Target, nuclear transport factor 2B from Mesangiospermae: MSQMDPDAVSKAFVEHYYSTFDTNRVGLAGLYQEASMLTFEGQKIQGVQSIVAKLTSLPFQQCKHHISTVDCQPSGPASGMLVFVSGNLQLAGEEHALKFSQMFHLMPTPQGSFYVFNDIFRLNYA

Starting antibody Fv: VH: QVQLVQSGAEVKKPGASVKVSCKAFGYTFIMIAIHWVRQAPGQGLEWVGWISPASGKTNYAQKFQGRVTMTRDTSISTAYMELSRLRSDDTAVYYCARSKVFVALFDIWGQGTMVTVSS VL: DIQMTQSPSSVSASVGDRVTIACRASESIGLDLNWYQQRPGKAPQLLIYAAIVLQSGVPSRFSGSGSGTDFTLTINSLQPEDFATYYCQQTKAAELTFGGGTKLEIK

Predicted complex (target, then binder):
């Protein structure tokens, strides 16, 4: 396959996503489209405008994601990628980090980039 | 330093072809799509198409289908745009620009290449 | 393809003024819109992406707003270096299109 290396793309995505989330969350708007869906702690949210509104409304004024694991694999005939992330979310003023898992389904854009088609975020309480 | 450096100005007659080069510096060439945009004197910006350096896949604006060919040489981190059957209204500055992997935006542009088509 | 209409085509203003530039898409593009600044004789430079996000290094006097079909670029307290031509660009469709441009001139 002359396709881009899935591991390189997924690593670059994870670095970009969480750096943007932690420093300039509104900047995530470029990663989602009208067809995108976010499930955040069981709440289903459809479309870029609603997803960005949700993410910017979170009470995570200052936070830091610390990534423990990243797994990726193709999501079909060479077009998309599944990216599964686990780690810890440190909120400012909290002693203990929150464990989390997050799944992204990346799809190519017609402009030669990738976007988040599906996004599932879960805090891991146990 | 990240930059795109284009070949020099060209003067062509109607019916000829022109090939403009765009050499990338300071980043991983194969990971980022290269787009071409032109601007006729005193006019606005017009998208011509893009190429994936990794796969060589292209996508052209419908207006240029059949007249434009985009290629690349990954060994020298260079993209090319060739426009054939030139006519006077192809006179323009031709820019290359890179598109980021995860956001469809042109953050780095080449300096532009003036192509003049005159009899 | 998606047609982008900018208005006005030109505007005259003074240093310190507040200027707004409009961009309308022929169909909904969500937030898939960029704004570029082009100074005379130079390549365009990215100002705003995803309709509302300031590119790194762009002064805070620039802001973008809108979604769907109607978008606005606002420049608060114009500076001498802001006199340029501004272009919007949609990035939803495979065929990228720019608005016709708005030339901002000193009064």
């Amino acid at each position: 396959m002359s396709q881009m290396d899935p591991d390189a793309v997924s690593k670059a995505f994870v670095e970009h996503y969480y750096s943007t989330f932690d420093t300039n969350r509104v900047g995530l708007a470029g990663l989602y489209q009208e067809a995108s869906m976010l499930t955040f702690e069981g709440q289903k949210i459809q479309g870029v405008q609603s997803i960005v509104a949700k993410l910017t409304s979170l009470p995570f004024q200052q936070c830091k994601h610390h990534i423990s694991t990243v797994d990726c694999q193709p999501s079909g005939p060479a077009s998309g990628m599944l990216v599964f992330v686990s780690g810890n979310l440190q909120l400012a003023g909290e002693e203990h980090a929150l464990k989390f898992s997050q799944m992204f389904h990346l799809m190519p854009t017609p402009q030669g980039s990738f976007y988040v088609f599906n996004d599932i975020f879960r805090l891991n309480y146990a | 330093q990240v930059q795109l450096v284009q070949s020099g100005a060209e003067v062509k007659k109607p019916g000829a072809s022109v090939k403009v080069s765009c050499k990338a510096f300071g980043y991983t060439f194969i990971m980022i799509a290269i787009h071409w945009v032109r601007q006729a004197p005193g006019q606005g910006l017009e998208w011509v198409g893009w190429i994936s350096p990794a796969s060589g896949k292209t996508n052209y604006a419908q207006k240029f289908q059949g007249r434009v060919t985009m290629t690349r040489d990954t060994s020298i981190s260079t993209a090319y745009m060739e426009l054939s059957r030139l006519r006077s209204d192809d006179t323009a500055v031709y820019y290359c620009a890179r598109s980021k992997v995860f956001v469809a935006l042109f953050d780095i542009w080449g300096q532009g290449t003036m192509v003049t088509v005159s009899s | 393809d998606i047609q982008m209409t900018q208005s006005p085509s030109s505007v005259s203003a003074s240093v310190g003024d507040r200027v707004t530039i409009a961009c309308r898409a022929s169909e909904s593009i969500g937030l898939d819109l960029n704004w570029y600044q082009q100074r005379p004789g130079k390549a365009p430079q990215l100002l705003i992406y995803a309709a509302i996000v300031l590119q790194s290094g762009v002064p805070s006097r620039f802001s973008g707003s809108g979604s769907g079909t109607d978008f606005t670029l606002t420049i608060n307290s114009l500076q001498p270096e802001d006199f340029a031509t501004y272009y919007c660009q949609q990035t939803k469709a495979a065929e990228l299109t720019f608005g016709g441009g708005t030339k901002l001139e000193i009064k």

The site took in helical target residues V9, A12, F13, H16, V26, G27, A29 and Q49, M4 near the N-terminus, and the P110–Q111 loop leading into the G112–F114 strand. In the starting design, heavy-chain CDR-H3 hydrogen-bonded along that strand and set its F102 between helix and strand. Heavy-chain H35 and W50 joined light-chain CDR-L3 around the loop, while CDR-L1 and CDR-L2 rested on helical surface.

Numbering is sequential along each chain. All structures and binding effects described here were predicted by computation, and none was measured. Each mutant was built on, and compared with, the working design, meaning the best sequence up to that point.

Heavy-chain A54N weakened the modelled interaction and was not kept. The alanine, in CDR-H2, had only grazed target S2 and M4. The asparagine mutant could not be placed reliably on the target, so its contacts were unknown. A larger, polar side chain may have been hard to accommodate beside the methionine, though such light original contact explained little.

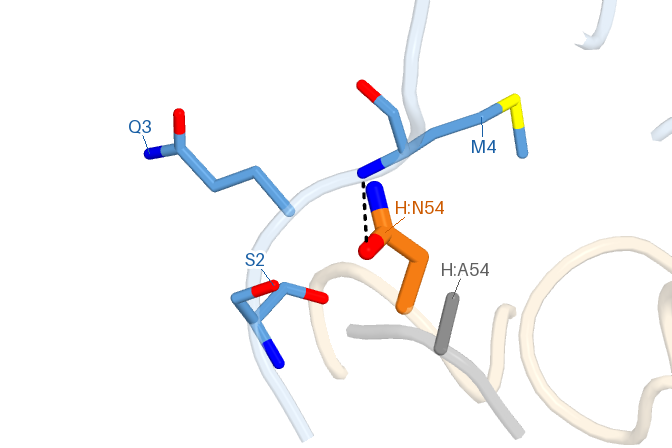
Heavy-chain A54N near target S2, Q3 and M4, with the old side chain in gray, the new one in orange and target residues in blue. Here and below, any dashes link polar atoms that lie close in one sampled model; the description keeps to bonds found in a majority of the models.

Light-chain Y49L + T91I scored far below the working design and was dropped. Light-chain Y49, a framework residue, had brushed target G27, and T91 in CDR-L3 had hydrogen-bonded to target Q111 through its backbone. No trustworthy model of the mutant complex emerged. A backbone bond does not need a particular side chain, but it does need the loop in position, so disturbed packing within the antibody was one possibility. Neither substitution could be blamed separately.

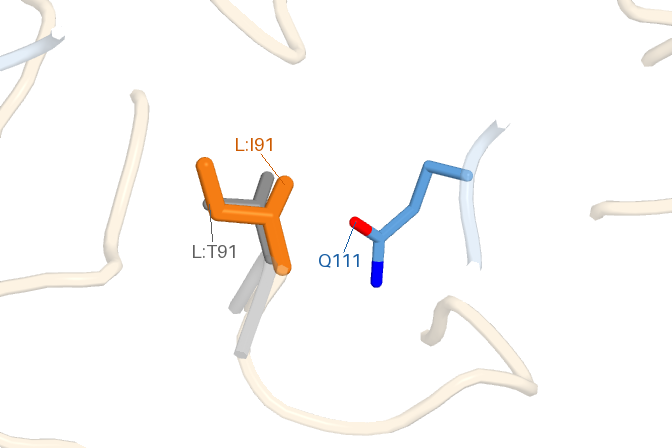
Light-chain T91I beside target Q111.

With light-chain L31W, the modelled interaction became much weaker, and leucine stayed. This CDR-L1 leucine had lain against target Q49, on a helix. The tryptophan mutant had no dependable bound arrangement to inspect. Its broad, rigid ring plausibly needed more room than the helix surface offered, in which case extra hydrophobic area would have been of no use.

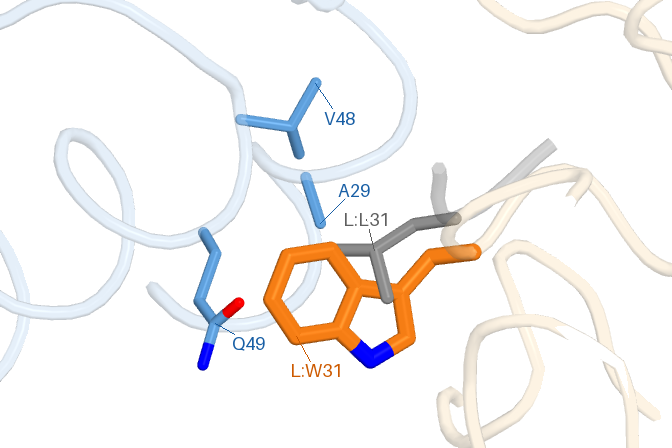
Light-chain L31W with target A29, V48 and Q49.

Heavy-chain K100G scored above the working design and replaced it. The lysine had hydrogen-bonded to target S113 through its backbone, and glycine made the same bond, so the contacts did not account for the gain. Glycine can adopt backbone angles that are costly for other residues, which may have eased CDR-H3 against the strand. Shedding a long, charged side chain with no partner on the target could also have helped.

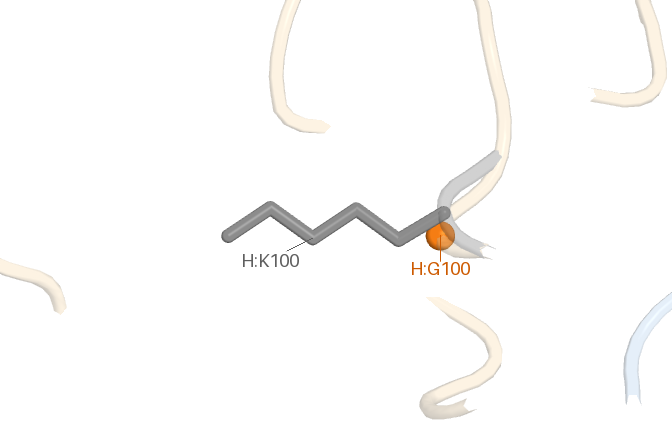
Heavy-chain K100G, with no target residue near enough to be drawn.

Heavy-chain A104V strengthened the modelled interaction and was carried forward. Although this alanine had touched target Q111 in the starting design, in the working design it only skimmed target S113. Valine packed against Q111. Its added methyl groups probably filled a small space next to the glutamine, a residue that is polar at its tip but offers nonpolar surface along its stem.

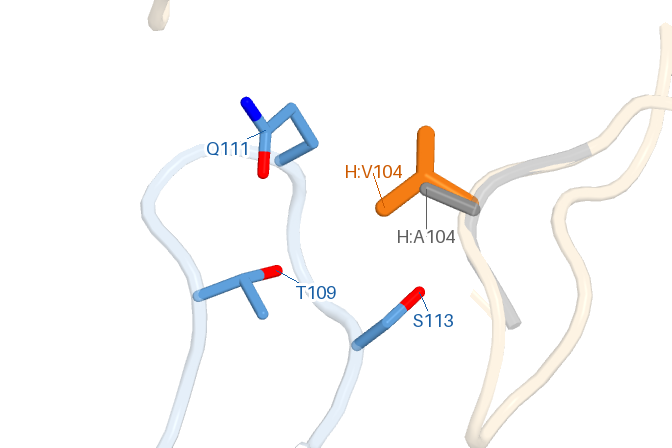
Heavy-chain A104V among target T109, Q111 and S113.

The mutant heavy-chain V104L + light-chain Y49F scored below the working design and was set aside. Locally little changed: leucine still met target Q111, and phenylalanine was as marginal at target G27 as tyrosine had been. Elsewhere, light-chain V53 gained contact with target V26, but heavy-chain M31 left target V9, heavy-chain S99 lost its hydrogen bond to target S113, and light-chain K92 lost a salt bridge to target E34. Changes spread over both chains suggested a shift in how the antibody sat, which either substitution could have caused.

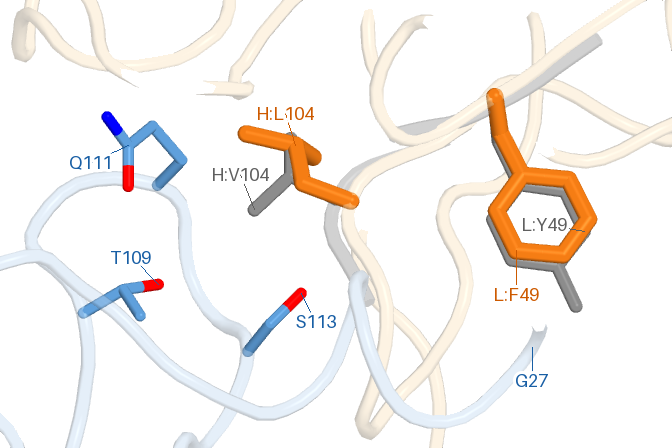
Heavy-chain V104L + light-chain Y49F with target G27, T109, Q111 and S113.

After light-chain G30S, the modelled interaction was stronger, and the serine joined the working design. Glycine had made only glancing contact with target E34 and Q49. Serine both packed against E34 and hydrogen-bonded to it. A small hydroxyl side chain is a natural partner for a glutamate carboxylate, and this one likely gave CDR-L1 a hold on that target loop while adding little bulk.

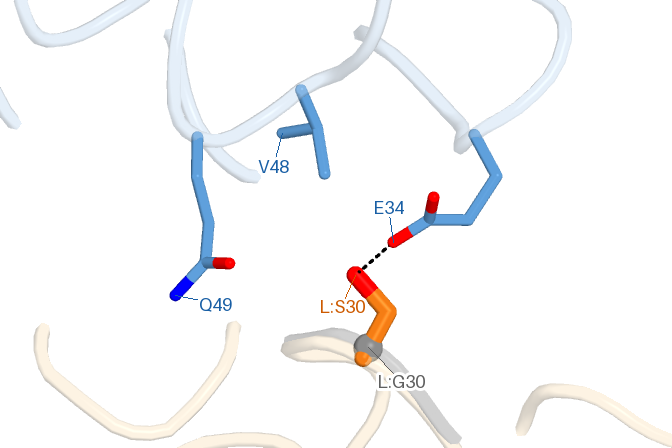
Light-chain G30S near target E34, V48 and Q49.

Heavy-chain F102D scored far below the working design and was discarded. The phenylalanine had occupied a largely hydrophobic pocket lined by target V9, A12, F13, H16 and F114. Aspartate touched target F13, H16 and L31 and hydrogen-bonded to H16, but gave up V9, A12 and F114. Packing was also lost between heavy-chain H35 and target Q111, light-chain S30 and target E34, and light-chain L31 and target V48. The new hydrogen bond apparently could not repay the loss of the ring and the cost of putting a charge in nonpolar surroundings.

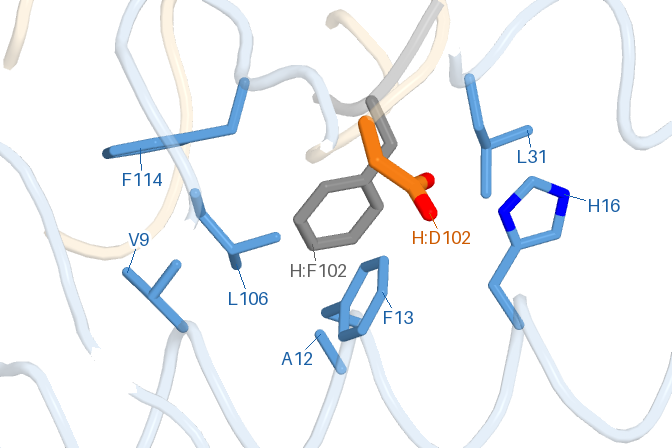
Heavy-chain F102D among target V9, A12, F13, H16, L31, L106 and F114.

Heavy-chain F102L made the modelled interaction far weaker, so phenylalanine remained. The mutant complex was too uncertain to show which pocket contacts survived. Because leucine is uncharged and hydrophobic, the result suggested that nonpolar character alone was not enough. The flat aromatic ring probably mattered for fitting among target F13, H16 and F114.

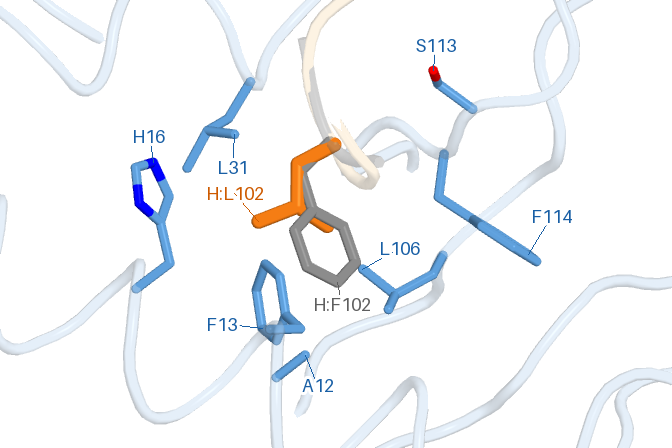
Heavy-chain F102L with target A12, F13, H16, L31, L106, S113 and F114.

Light-chain A93S left the modelled interaction about the same and was not adopted. Both residues hydrogen-bonded to target Q111 through the backbone, and the new hydroxyl found no partner on the target. Heavy-chain A54 lost a contact with target Q3 at no evident cost. The tie was consistent with a CDR-L3 position that contributed mainly its backbone.

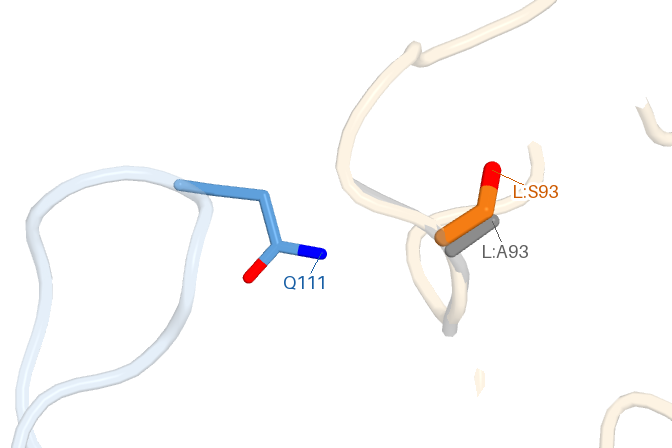
Light-chain A93S beside target Q111.

Heavy-chain S99T scored above the working design and was retained. Serine had hydrogen-bonded to target S113, whereas threonine only brushed target Q111, G112 and S113. Meanwhile heavy-chain V104 gained packing against target T109. The hydrogen bond was therefore dispensable in the model. Threonine is branched close to the backbone, and it may have braced CDR-H3 in a shape that presented the valine more fully.

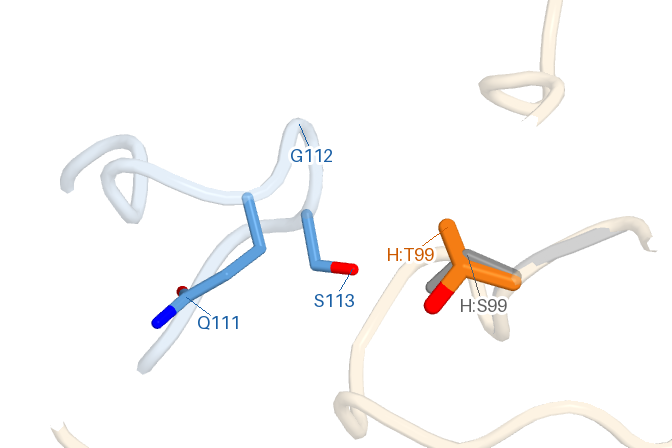
Heavy-chain S99T next to target Q111, G112 and S113.

Light-chain A94P scored level with the working design, which kept its alanine. Each residue lay against target P110. Proline restricts the backbone and removes an amide hydrogen, and this part of CDR-L3 seemed to tolerate both changes without profiting from them.

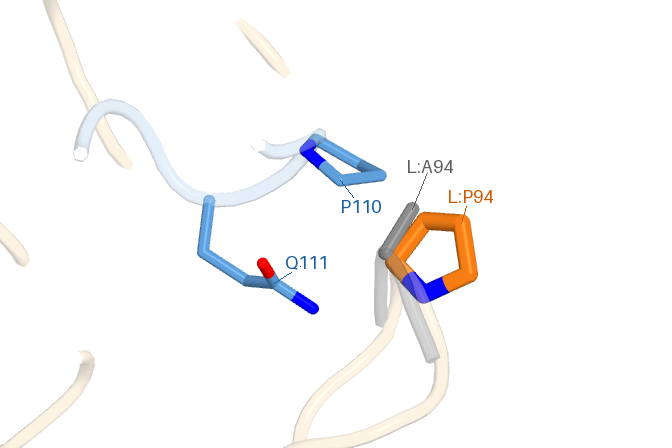
Light-chain A94P with target P110 and Q111.

Light-chain L96I made no appreciable difference to the modelled interaction, and leucine was kept. Isoleucine packed against target Q111 as leucine had, although light-chain A94 lost contact with target P110. The two side chains share size and hydrophobicity and differ in branching, and either appeared adequate as a wall beside the glutamine.

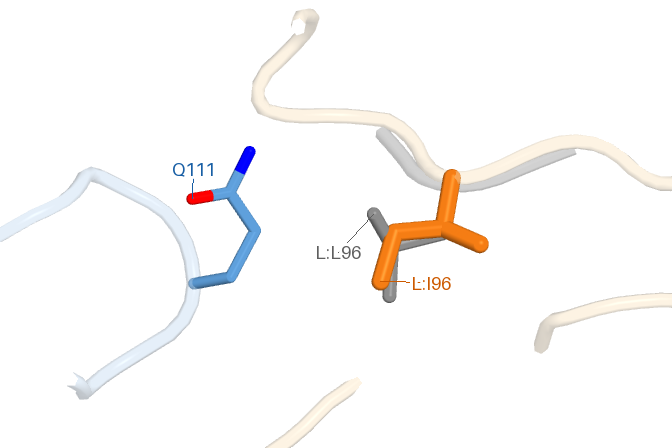
Light-chain L96I beside target Q111.

With heavy-chain I32H + T99V, the modelled interaction grew stronger, and both substitutions entered the working design. Neither isoleucine nor histidine at position 32 held a steady contact with the target. Valine at 99, like threonine, only grazed target Q111, G112 and S113, so direct contacts left the gain unexplained. Valine keeps the branched shape of threonine with a methyl in place of the hydroxyl, which might have suited the base of CDR-H3, while histidine might have adjusted CDR-H1. Their contributions were not separated.

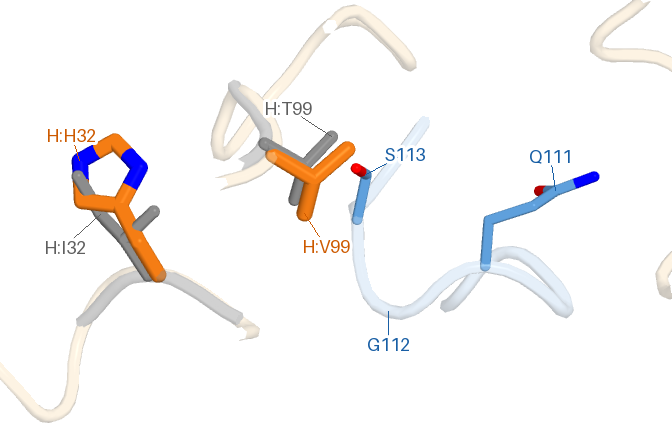
Heavy-chain I32H + T99V with target Q111, G112 and S113.

Heavy-chain F102V scored below the working design and was not taken forward. Valine touched target F13, H16 and L31, but lacked the ring's contacts with target V9, A12 and F114, and presumably left the pocket partly empty. The drop was less severe than those for aspartate and leucine, although they had been tested in an earlier background. Size alone did not order these results, but all were compatible with a preference for the shape of phenylalanine.

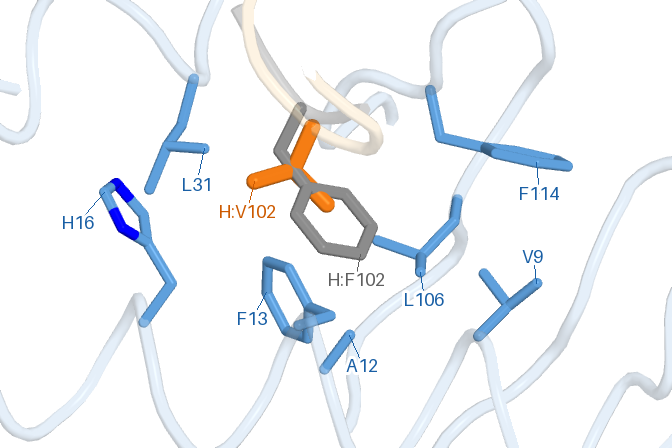
Heavy-chain F102V among target V9, A12, F13, H16, L31, L106 and F114.

Heavy-chain W50M left the modelled interaction essentially unchanged, and tryptophan stayed. It had hydrogen-bonded to the backbone of target P110 and covered P110, Q111 and G112, all of which methionine touched only lightly. The contacts did not explain why that loss cost so little. Possibly heavy-chain H35 and light-chain CDR-L3 held the target loop well enough without the ring.

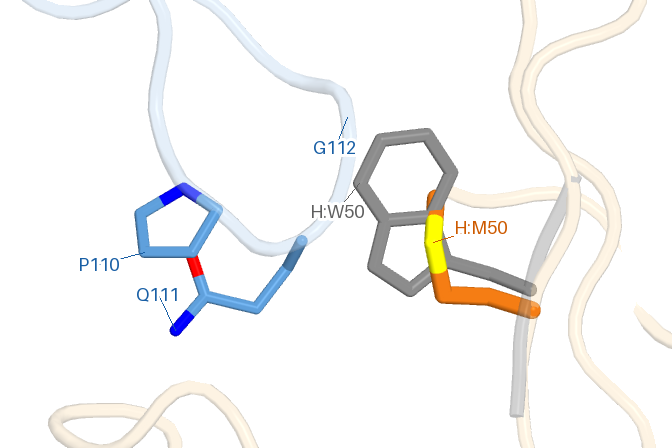
Heavy-chain W50M near target P110, Q111 and G112.

The best design overall carried heavy-chain I32H + S99V + K100G + A104V and light-chain G30S. It scored far above the starting design, and its interface was predicted with confidence.

Final antibody Fv: VH: QVQLVQSGAEVKKPGASVKVSCKAFGYTFIMHAIHWVRQAPGQGLEWVGWISPASGKTNYAQKFQGRVTMTRDTSISTAYMELSRLRSDDTAVYYCARVGVFVVLFDIWGQGTMVTVSS VL: DIQMTQSPSSVSASVGDRVTIACRASESISLDLNWYQQRPGKAPQLLIYAAIVLQSGVPSRFSGSGSGTDFTLTINSLQPEDFATYYCQQTKAAELTFGGGTKLEIK

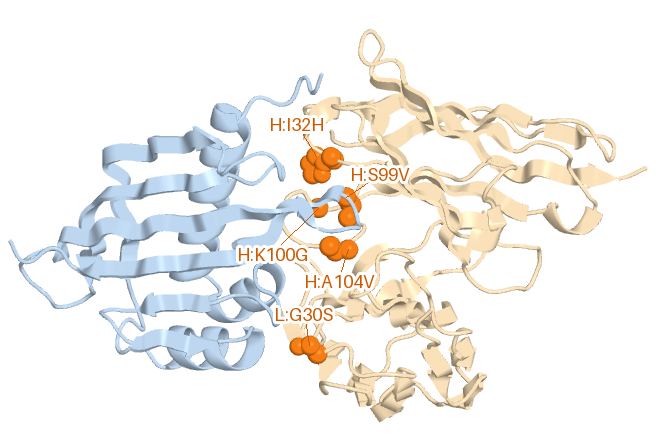
The whole final complex, with the target in pale blue, the antibody in pale orange and side chains that differ from the start as orange spheres.

Taken together, the predictions favored a binder that filled the pocket formed by target V9, A12, F13, H16 and F114 with phenylalanine at heavy-chain 102. Next to it, the backbones of heavy-chain G100 and V101 hydrogen-bonded to target S113 and F114. The preferred supporting residues in the heavy chain were compact: glycine at 100, valine at 104 against target T109 and Q111, and a small branched residue at 99, where valine was assessed only together with H32.

Target Q111 was the other hub, hydrogen-bonded by heavy-chain H35 and the backbone of light-chain 91–93, and flanked by light-chain L96. There was latitude around it, since serine at light-chain 93, proline at 94, isoleucine at 96 and methionine at heavy-chain 50 were each predicted to be about neutral. In light-chain CDR-L1, the models favored serine at 30 facing target E34, although only its packing persisted in the final complex, and leucine at 31 against target V48 and Q49.

The predictions argued against aspartate, leucine or valine in place of the heavy-chain F102 ring, tryptophan at light-chain 31 and asparagine at heavy-chain 54. They also disfavored light-chain Y49L + T91I and heavy-chain V104L + light-chain Y49F, each judged only as a pair. What they favored on this target was an aromatic anchor in the pocket, backbone hydrogen bonds along the loop and strand, and modestly sized side chains fitted around them.